An antibody Fv on the helical face of CciR, step by step

The surface covered here is a helical face of CciR, a protein from Burkholderiaceae. Two tyrosines stand out on it, with several glutamates nearby and a short glycine-cysteine-serine loop along one edge. It therefore offers a binder aromatic surface to pack against and negative charge to answer. CciR belongs to the LuxR family of quorum-sensing regulators, and the chain used here may be only one domain of it.

The binder is an antibody Fv, a heavy variable domain (H:) paired with a light one (L:). Residues are numbered sequentially along each chain as shown, not by an antibody scheme. The structures are computed models, and every verdict on binding comes from a predicted score; nothing here has been measured.

Target, CciR: MAYLISAQFHFELHRLALVPSRRAAHLLTPRQLECLTWVARGKTSAEIGEILGCSRYTVDYHIEEAMEALNIRSRTAAAVHATVQGIIKP
Starting binder: VH: QVQLQQPGAELVKPGASVKLSCKASGYTSDVDPMHWVKQRPGRGLEWIGRIDLDTGRPAYNEKFKSKATLTVDKPSSTAYMALSSLTSADSAVYYCAREIFTKIAPTFYWGQGTTLTVSS VL: QAVVTQESALTTSPGETVTLTCRSSTGAVTESHYANWVQEKPDHLFTGLIGGTSYRVPGVPARFSGSLIGDKAALTITGGQTEDEAIYFCALRYGVRRVFGGGTKLTVL

In silico complex, binder last:
């Protein structure tokens, strides 16, 4: 399982590396960037909600919107993509 | 109280386009998704997509990407769904449903629906 | 594509307790699916009942409750009444997508 997730993760990074990182950053709101940053730091949606003063449902909504904007199907992959591209700094 | 206002009915010809409206009033929050749902007799409910009333950013069911376009007029808090190249298969009742986020859990408030009839 | 499955029809009697279920083709229904329950009455009258698995929408009678039972989401009507005769849909969240079940026709005799 870990190797399959790692291989998919590397494939997603290579695929998305062809997209300029500064253009992709303009697809995300400040709140979406905050949520992904905390995801990259290993926080759950409930923990992020406590940090940001909103419900875990609101956090999930922001992460979903970020994943849609980045066209990435995994929250972990979205956080790593954003980190590698310089969209966020965890 | 959250309220959604939709026109009751629309009659259009095949091949035309229509723009259905959903006017929202009442409480809003940081995130403000409006969902669109299609109902045909005997076919149940199909989720078309959602649009955030504040940001105007849509997300679609892939089945409807070439049929529906979601927009919002933010000053009037009105969501729109444009349906193109209408056929008889598009005859249905179309609902908007607003997802209200609270500290507890999101709740949905439904509009009364617009009955779209596509007829020669 | 995920498929959401509900009983097509159930029959109950006034005062009886009935439980409707909502199953996902992708596996167990969890809290992250945000199970929603909506009631359809004649003339396309839709009323939201339950959001986020178990949160009763304000104004919905206390006899309606939502939960997870085993691998499914469930809507329980405790002490059903004749006006509860309706079609009940569940919807499950898969990321940004929502998928509706086929609906359960509840008959109260």
């Amino acid at each position: 399982m870990a190797y399959l997730i790692s291989a998919q993760f590397h494939f997603e990074l290579h695929r998305l590396a062809l997209v300029p990182s500064r253009r992709a950053a303009h697809l995300l709101t400040p709140r979406q960037l905050e949520c992904l940053t905390w995801v990259a730091r290993g926080k759950t949606s409930a923990e992020i909600g406590e940090i940001l003063g909103c419900s875990r449902y609101t956090v999930d909504y922001h992460i979903e919107e970020a994943m849609e904007a980045l066209n990435i199907r995994s929250r972990t992959a979205a956080a790593v993509h954003a980190t590698v591209q310089g969209i966020i700094k965890p | 109280q959250v309220q959604l206002q939709q026109p009751g009915a629309e009659l259009v010809k095949p091949g035309a386009s229509v723009k259905l409206s959903c006017k929202a009033s009442g409480y809003t929050s940081d995130v403000d998704p409006m969902h669109w749902v299609k109902q045909r007799p005997g076919r149940g409910l199909e989720w078309i997509g959602r649009i955030d009333l504040d940001t105007g950013r849509p997300a679609y069911n892939e089945k409807f990407k070439s049929k529906a376009t979601l927009t919002v007029d933010k000053p009037s808090s009105t969501a729109y769904m444009a349906l193109s190249s209408l056929t008889s298969a598009d005859s249905a009742v179309y609902y908007c449903a607003r997802e209200i986020f609270t500290k507890i859990a999101p709740t949905f408030y439904w509009g009364q629906g617009t009955t779209l009839t596509v007829s020669s | 594509q995920a498929v959401v499955t509900q009983e097509s029809a159930l029959t109950t009697s006034p005062g009886e307790t009935v439980t409707l279920t909502c199953r996902s083709s992708t596996g167990a229904v969890t809290e992250s699916h945000y199970a929603n329950w909506v009631q359809e009455k004649p003339d396309h009258l839709f009323t939201g009942l339950i959001g986020g698995t178990s949160y009763r929408v304000p104004g919905v009678p206390a006899r309606f409750s939502g939960s997870l039972i085993g691998d499914k989401a469930a809507l329980t009507i405790t002490g059903g009444q004749t006006e509860d005769e309706a079609i009940y849909f569940c919807a499950l969240r898969y990321g940004v997508r929502r998928v509706f079940g086929g609906g359960t026709k509840l008959t109260v005799l």

In the starting model, Tyr57 and Tyr61 of the target sit at the center. H:Phe101, in the third heavy loop, lies against both and against Thr58, while H:Ala105 and H:Pro106 cover Tyr57. From the first heavy loop, H:Val31 and H:Pro33 reach Tyr61. In the second, H:Arg50 pairs with Glu64 and Glu65, H:Asp52 hydrogen-bonds to Tyr61, and H:Arg57 hydrogen-bonds to the backbone of Leu27. On the light chain, L:Tyr34 meets Tyr57 and Asp60, L:Arg93 forms a salt bridge with Glu64, and L:Val96 rests on Glu68. This design is the first current lead.

Step 1 makes two swaps in the third light loop, L:arginine 93 to serine and L:glycine 95 to arginine. The result is superior to the starting design by the score and becomes the current lead. L:Arg93 gives up its salt bridge with Glu64, and L:Ser93 finds no lasting partner. L:Gly95 only grazed Glu64, whereas L:Arg95 lies against Met67 and hydrogen-bonds to the backbone of Arg73. A long side chain at 95 probably reaches target surface that glycine cannot, though the two swaps are not separated.

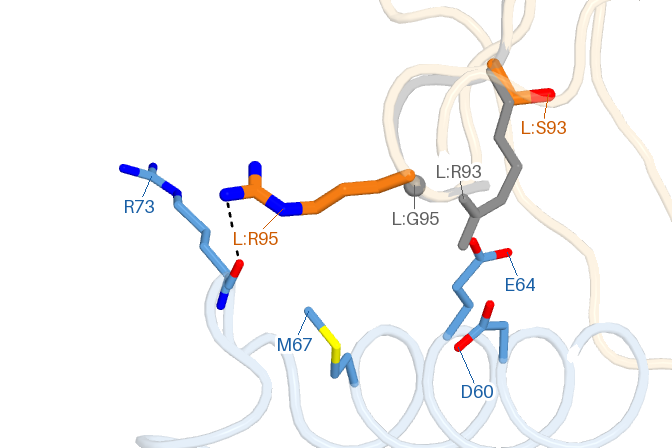
L:glycine 95 to arginine and L:arginine 93 to serine near Asp60, Glu64, Met67 and Arg73 of the target, with the old side chains in gray, the new ones in orange and the target's residues in blue. Dashes in these pictures mark polar contacts in a single prediction; a bond that most other predictions lack is treated as absent in the text.

Step 2 pairs H:phenylalanine 101 to valine with L:serine 93 to glutamine. It scores below the current lead, which stays. H:Phe101 spans Tyr57, Thr58 and Tyr61; H:Val101 keeps only Tyr57. L:Gln93 merely brushes Tyr57. H:Glu99 gains packing and a hydrogen bond at Tyr57, and L:Ser32 a hydrogen bond to Arg56, but H:Arg50 loses its salt bridge with Glu64 and H:Ala105 its packing on Tyr57. Valine is smaller and not aromatic, which may be why it covers less of the tyrosine surface.

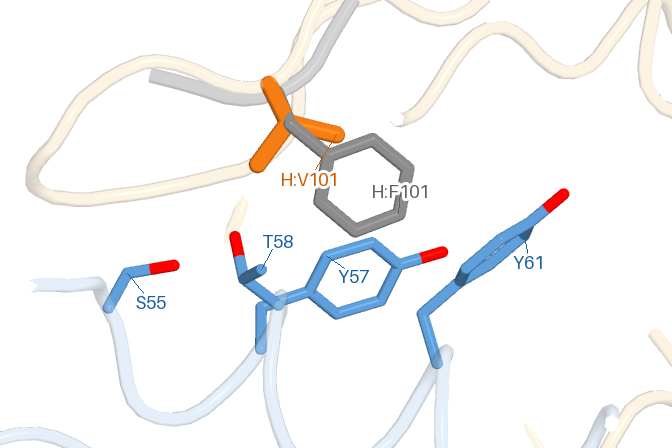
H:phenylalanine 101 to valine beside Ser55, Tyr57, Thr58 and Tyr61 of the target.

Step 3 combines H:proline 33 to leucine with H:phenylalanine 101 to valine. By the score it is inferior to the current lead, so nothing is carried forward. H:Leu33 still packs against Tyr61, as proline did. H:Val101 holds Tyr57 and Thr58 but lets go of Tyr61. H:Val31 also loses His62, and H:Arg50 loses its packing on Tyr61 and its salt bridge with Glu64. The smaller side chain at 101 is a plausible contributor, but this pair cannot isolate it.

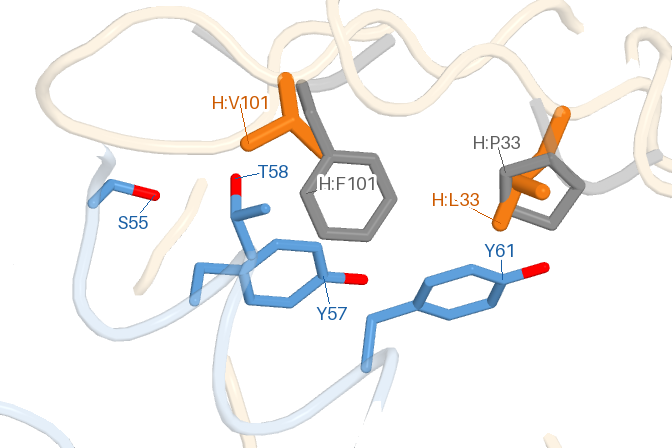
H:phenylalanine 101 to valine and H:proline 33 to leucine beside Ser55, Tyr57, Thr58 and Tyr61 of the target.

Step 4 makes three heavy-chain swaps: H:aspartate 52 to glutamate, H:arginine 57 to asparagine and H:proline 106 to alanine. The trio scores below the current lead, which is kept. H:Glu52 retains the hydrogen bond to Tyr61 but brings its negative charge close to Glu65. H:Asn57 loses the hydrogen bond to the Leu27 backbone and just grazes Glu65, and H:Ala106 has little hold on Tyr57. Elsewhere, H:Ala59 gains packing on Glu68 while H:Val31 loses His62. Repulsion between like charges may be part of the cost.

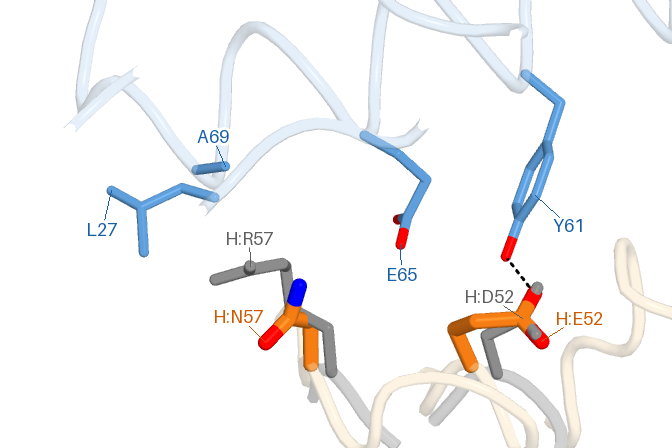
H:arginine 57 to asparagine and H:aspartate 52 to glutamate near Leu27, Tyr61, Glu65 and Ala69 of the target.

Step 5 swaps H:proline 33 to aspartate, H:arginine 50 to histidine and H:phenylalanine 101 to histidine. It falls far below the current lead, which stays in place. The model does not settle on a trustworthy arrangement, so the new contacts cannot be read. What is at stake is clear from the lead: all three positions pack against Tyr61, and H:Arg50 also pairs with Glu64 and Glu65. A negative charge at 33, on a face rich in glutamates, is one plausible problem.

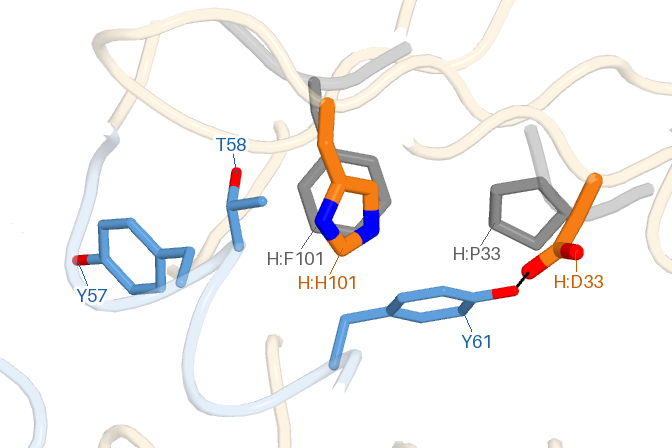
H:phenylalanine 101 to histidine and H:proline 33 to aspartate beside Tyr57, Thr58 and Tyr61 of the target.

Step 6 brings together H:lysine 103 to arginine, H:isoleucine 104 to valine and L:tyrosine 34 to phenylalanine. The design is far inferior by the score, and the lead is unchanged. H:Arg103 trades a light touch on Ser55 for a salt bridge with the target's Glu50, and the backbone of H:Val104 hydrogen-bonds to Tyr57. L:Phe34 still packs on Tyr57 but loses Asp60, including the hydrogen bond. H:Arg50 drops its salt bridge with Glu64, and H:Ala105 its packing on Tyr57. These mixed gains and losses do not account for so large a fall.

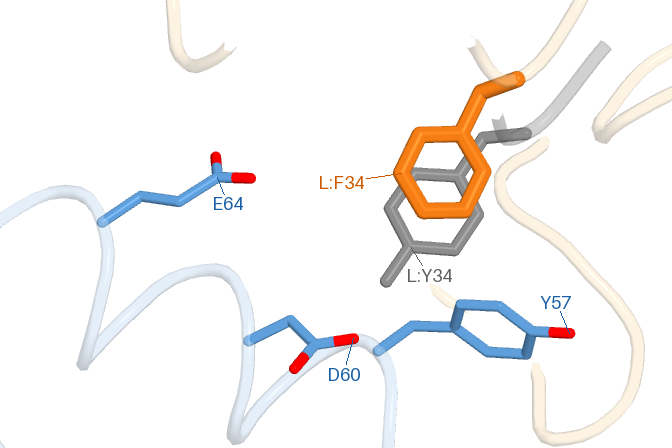
L:tyrosine 34 to phenylalanine near Tyr57, Asp60 and Glu64 of the target.

Step 7 swaps H:arginine 57 to proline, H:phenylalanine 101 to arginine and H:alanine 105 to leucine. The predicted score drops far below that of the current lead, which remains. No reliable placement emerges, so only the lead's contacts can be discussed: H:Arg57 on the Leu27 backbone, H:Phe101 across Tyr57, Thr58 and Tyr61, and H:Ala105 on Tyr57. Replacing an aromatic ring with a charged chain at 101 probably suits the tyrosine surface poorly, though any of the three could matter.

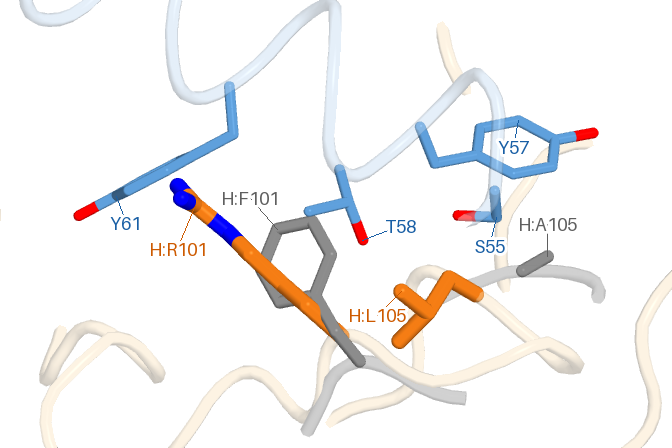
H:phenylalanine 101 to arginine and H:alanine 105 to leucine, with the variant laid onto the earlier design's pose, beside Ser55, Tyr57, Thr58 and Tyr61 of the target.

Step 8 tests H:valine 31 to isoleucine, H:alanine 105 to glycine and L:glutamate 31 to tyrosine together. This version is far inferior to the current lead by the score and is dropped. H:Ile31 keeps valine's partners, Thr58, Tyr61 and His62, and L:Tyr31 skims Arg56 just as glutamate did. The visible change is at 105, where alanine packs on Tyr57 and glycine, with no side chain to offer, has no steady contact. That one loss seems too small to explain the whole drop.

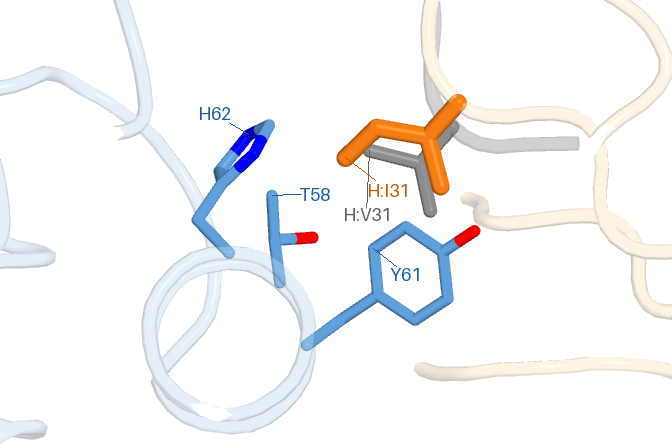
H:valine 31 to isoleucine beside Thr58, Tyr61 and His62 of the target.

Step 9 joins H:lysine 103 to methionine with L:valine 96 to arginine. It scores below the current lead, which carries on. H:Met103 packs against Cys54, where lysine only brushed Ser55, and the backbone of the neighboring H:Thr102 hydrogen-bonds to Ser55. L:Val96 rests on Glu68; L:Arg96 lies along both Glu64 and Glu68, without a salt bridge in the model. These contacts look like gains, so they do not explain the result.

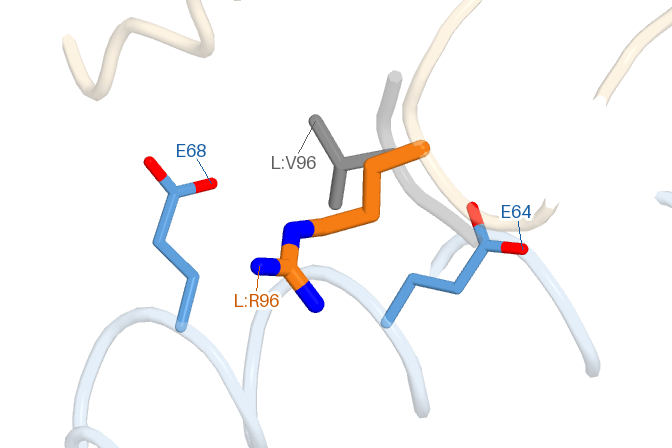
L:valine 96 to arginine near Glu64 and Glu68 of the target.

Step 10 swaps H:threonine 55 to isoleucine, H:threonine 102 to leucine and L:valine 96 to threonine. It lands far below the current lead, and the lead holds. H:Ile55 gains broad packing on His26, Leu27, Leu28 and Thr29, and H:Leu102 lightly meets Ser55 and Thr58. L:Thr96 packs on Glu64 and Glu65 and hydrogen-bonds to Glu68. Meanwhile H:Arg50 loses both its packing on Tyr61 and its salt bridge with Glu64. Giving up that charge pairing may contribute, but the cause stays open.

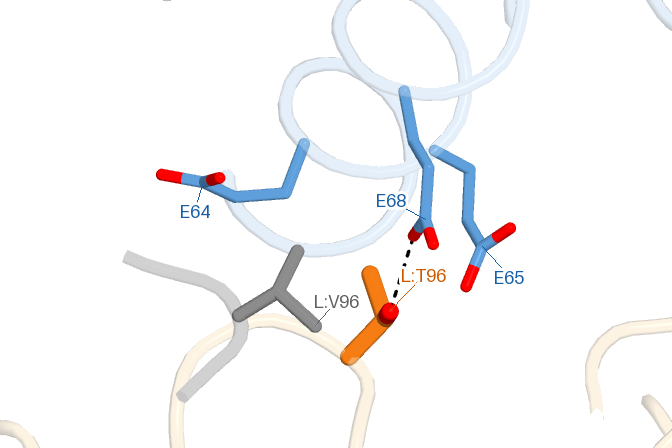
L:valine 96 to threonine near Glu64, Glu65 and Glu68 of the target.

Step 11 pairs H:arginine 57 to tyrosine with H:alanine 105 to threonine. By the score the pair is far inferior, so the current lead stands. The binder has no dependable position in the model, and the new contacts cannot be judged. In the lead, H:Arg57 hydrogen-bonds to the Leu27 backbone and H:Ala105 packs on Tyr57. Tyrosine lacks arginine's positive charge, a possible handicap beside glutamates, but the effect of threonine cannot be separated from it.

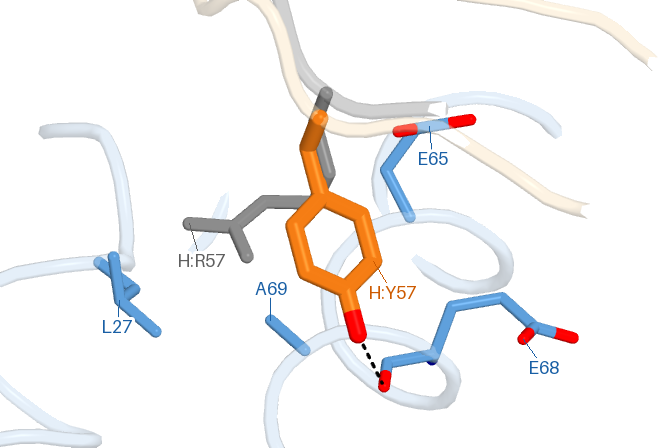
H:arginine 57 to tyrosine near Leu27, Glu65, Glu68 and Ala69 of the target.

Step 12 swaps H:proline 33 to alanine, H:arginine 50 to tyrosine and L:tyrosine 34 to asparagine. The trio scores above the current lead and replaces it. H:Ala33 only skims Tyr61, where proline packed. H:Tyr50 gives up the salt bridges with Glu64 and Glu65, yet packs on Tyr61 and Glu65 and hydrogen-bonds to Glu65. L:Asn34 keeps Tyr57 but loses Asp60. H:Lys103 and Ser55 gain a backbone-to-backbone hydrogen bond, and L:Glu31 one to Tyr57, although H:Asp52 now sits close to the like charge of Glu65. Tyrosine at 50 may help by being both aromatic and polar, which suits a tyrosine beside a glutamate.

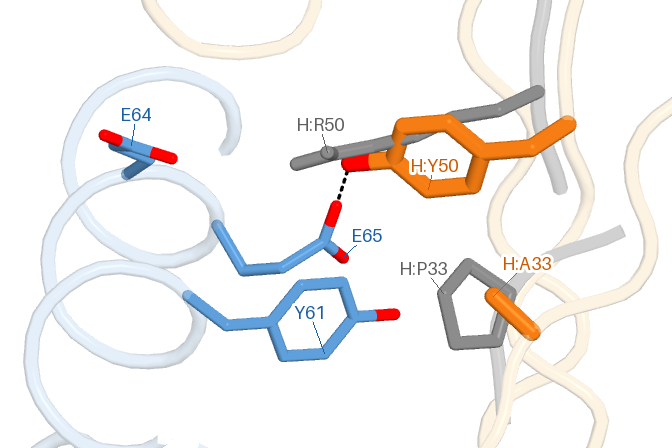
H:arginine 50 to tyrosine and H:proline 33 to alanine near Tyr61, Glu64 and Glu65 of the target.

Step 13 makes two swaps, H:alanine 33 to leucine and L:valine 96 to arginine. The design is superior to the current lead by the score and takes its place. H:Leu33 restores firm packing on Tyr61. L:Arg96 forms salt bridges with Glu65 and Glu68, where valine only packed on Glu64 and Glu68. H:Arg57 now hydrogen-bonds to the Glu65 backbone and packs on Ala69, and H:Asp52 is no longer crowded against Glu65. In exchange, H:Tyr50 loses its packing on Glu65 and H:Lys103 its bond with Ser55. Opposite charges at L:96 offer a sensible reason, with the leucine's share unresolved.

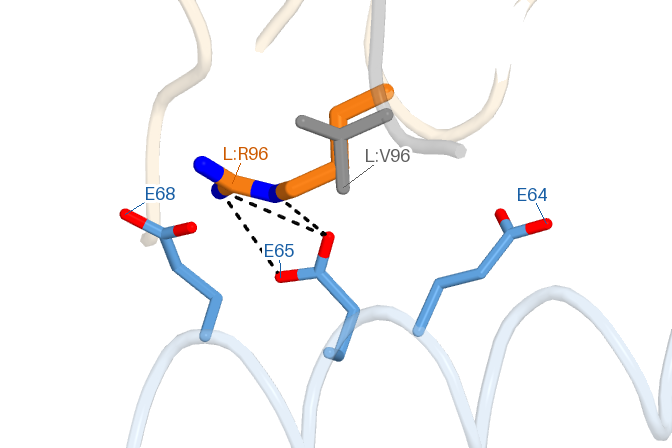
L:valine 96 to arginine near Glu64, Glu65 and Glu68 of the target.

Step 14 combines H:arginine 57 to histidine with L:asparagine 34 to tryptophan. It scores level with the current lead, which is retained. H:Arg57 bonds to Glu65 through both its backbone and its charge and packs on Glu68 and Ala69; H:His57 only grazes Glu65. L:Trp34 packs on Tyr61 as well as on Tyr57, the one residue asparagine reached. The larger aromatic surface may offset what is lost at 57.

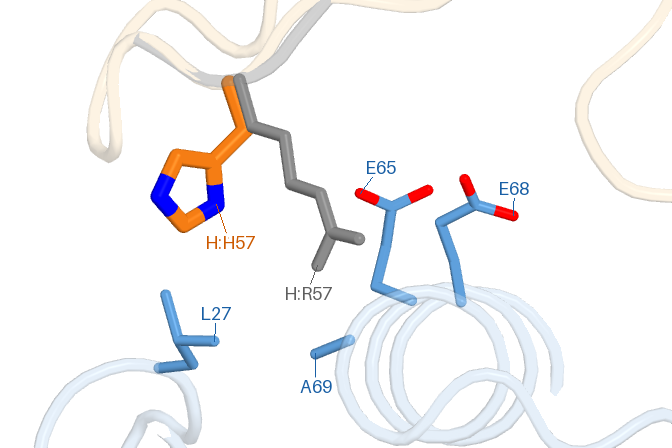
H:arginine 57 to histidine near Leu27, Glu65, Glu68 and Ala69 of the target.

Step 15 swaps H:lysine 103 to arginine and L:threonine 53 to arginine. By the score there is nothing to choose between this design and the current lead, and the lead is kept. H:Arg103 turns lysine's light touches on the Gly53 to Ser55 loop into packing on Gly53 and a hydrogen bond to its backbone. L:Thr53 brushed Tyr57, and L:Arg53 has no steady contact. H:Val31 gains His62. The added contacts bring no predicted benefit, and the model does not show why.

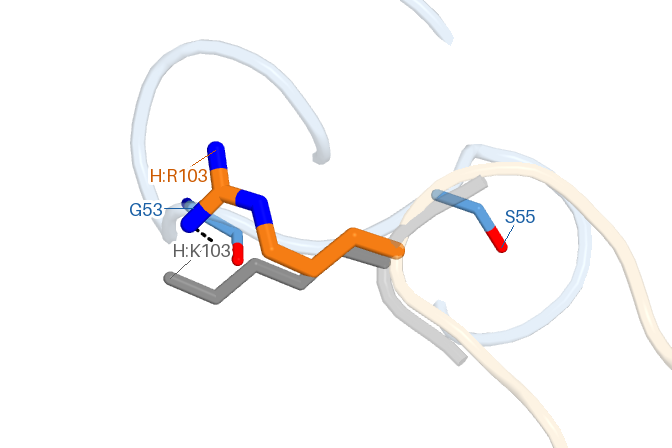
H:lysine 103 to arginine near Gly53 and Ser55 of the target.

Step 16 pairs H:tyrosine 50 to serine with H:aspartate 52 to tyrosine. The outcome is far below the current lead, which stays. H:Ser50 has no steady contact, so the packing on Tyr61 and the hydrogen bond to Glu65 both vanish. H:Tyr52 packs on Tyr61 in place of aspartate's hydrogen bond. H:Leu33 also loses Tyr61, and H:Arg57 loses the Glu65 backbone and Ala69. Serine is probably too small to fill tyrosine's role at 50.

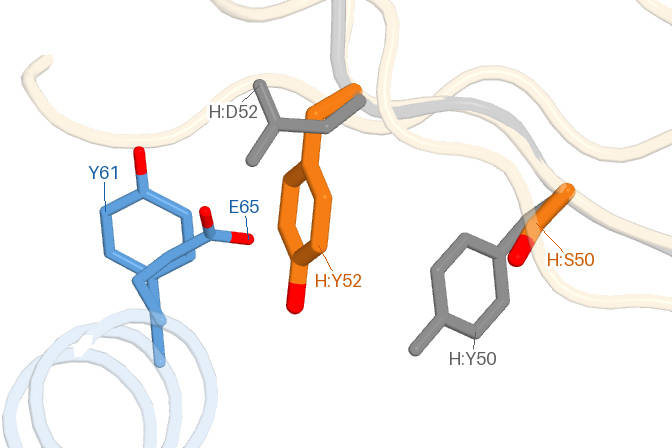
H:aspartate 52 to tyrosine and H:tyrosine 50 to serine near Tyr61 and Glu65 of the target, with the old binder laid onto the new pose.

Step 17 swaps H:aspartate 30 to glutamine, L:serine 32 to tyrosine and L:glycine 52 to leucine. It comes out even with the current lead, so the lead does not change. H:Gln30 loses aspartate's faint contacts with Arg31, Cys54 and Thr58. L:Tyr32 packs on Arg56, and L:Leu52 packs on Tyr57 where the glycine's backbone made a hydrogen bond. H:Glu99 gains Tyr57 and L:Asn34 a hydrogen bond to Arg56, while H:Arg57 loses the Glu65 backbone and H:Ala105 loses Tyr57. Gains and losses appear to balance.

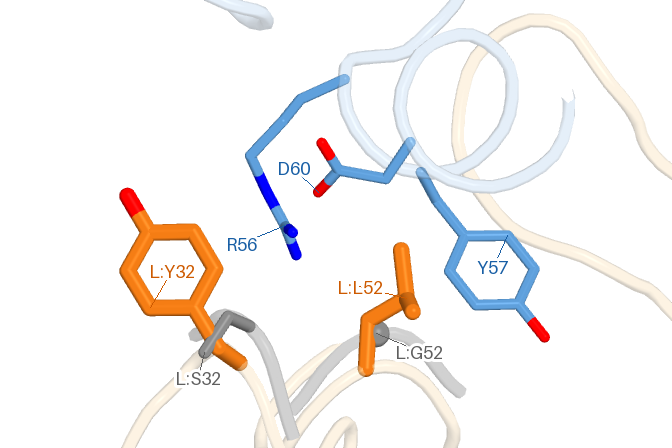
L:glycine 52 to leucine and L:serine 32 to tyrosine near Arg56, Tyr57 and Asp60 of the target.

Step 18 enlarges two side chains, H:leucine 33 to phenylalanine and H:phenylalanine 101 to tryptophan. It is far inferior to the current lead by the score. No convincing pose results, so the contacts that leucine and phenylalanine make with Tyr61, and phenylalanine with Tyr57 and Thr58, have no readable replacement. Both new side chains are bulkier, and crowding against the tyrosines is a reasonable guess.

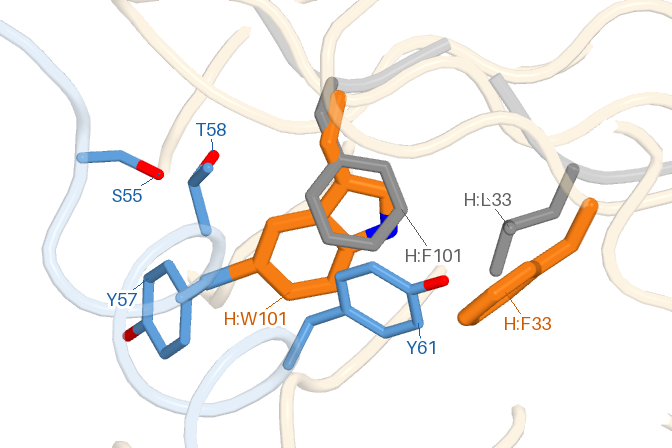
H:phenylalanine 101 to tryptophan and H:leucine 33 to phenylalanine beside Ser55, Tyr57, Thr58 and Tyr61 of the target.

The overall best is therefore the design from step 13, which scores far above the starting one. It differs at six positions: H:Leu33, H:Tyr50, L:Asn34, L:Ser93, L:Arg95 and L:Arg96.

Final binder: VH: QVQLQQPGAELVKPGASVKLSCKASGYTSDVDLMHWVKQRPGRGLEWIGYIDLDTGRPAYNEKFKSKATLTVDKPSSTAYMALSSLTSADSAVYYCAREIFTKIAPTFYWGQGTTLTVSS VL: QAVVTQESALTTSPGETVTLTCRSSTGAVTESHNANWVQEKPDHLFTGLIGGTSYRVPGVPARFSGSLIGDKAALTITGGQTEDEAIYFCALSYRRRRVFGGGTKLTVL

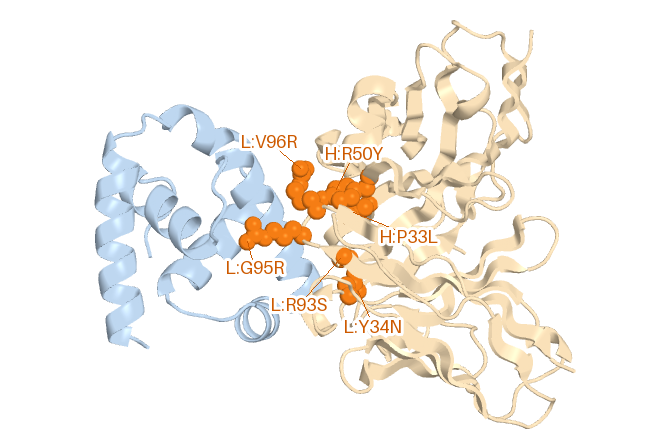
The whole final complex, with the target in pale blue, the binder in pale orange and the side chains that differ from the start as orange spheres.

What this target wants, as far as the predictions show, is a snug, mostly nonpolar cover over Tyr57 and Tyr61, ringed by groups that answer its glutamates. Because every step changed at least two residues, each lesson is a tendency, not a proof.

At the center, the predictions favor phenylalanine at H:101: valine, histidine, arginine and tryptophan all appear only in designs that score lower. Alanine at H:105 looks similarly hard to replace, since glycine, threonine and leucine each accompany a large drop. At H:33, leucine belongs to the best design but also to a weaker one that carried valine at 101, so its value seems to depend on its neighbors; aspartate and phenylalanine appear only in large losses. Tyrosine is favored at H:50, where it serves Tyr61 and Glu65 together, and aspartate at H:52, where neither glutamate nor tyrosine accompanies a gain.

Around the rim, positive charge is the theme. Arginine at L:95 arrives with a gain, and arginine at L:96 does so once but not in its earlier trial, so context matters there too. Arginine at H:57 makes good contacts with Glu65, yet histidine scores level when tryptophan sits at L:34, so it may not be essential. L:34 itself accepts asparagine or tryptophan, while phenylalanine appears in a poor combination.

The predictions advise against shrinking or charging the residues over the two tyrosines, overfilling that space, or placing extra negative charge near Glu65. They also caution against counting contacts at the edge, such as those of H:103, as gains in themselves.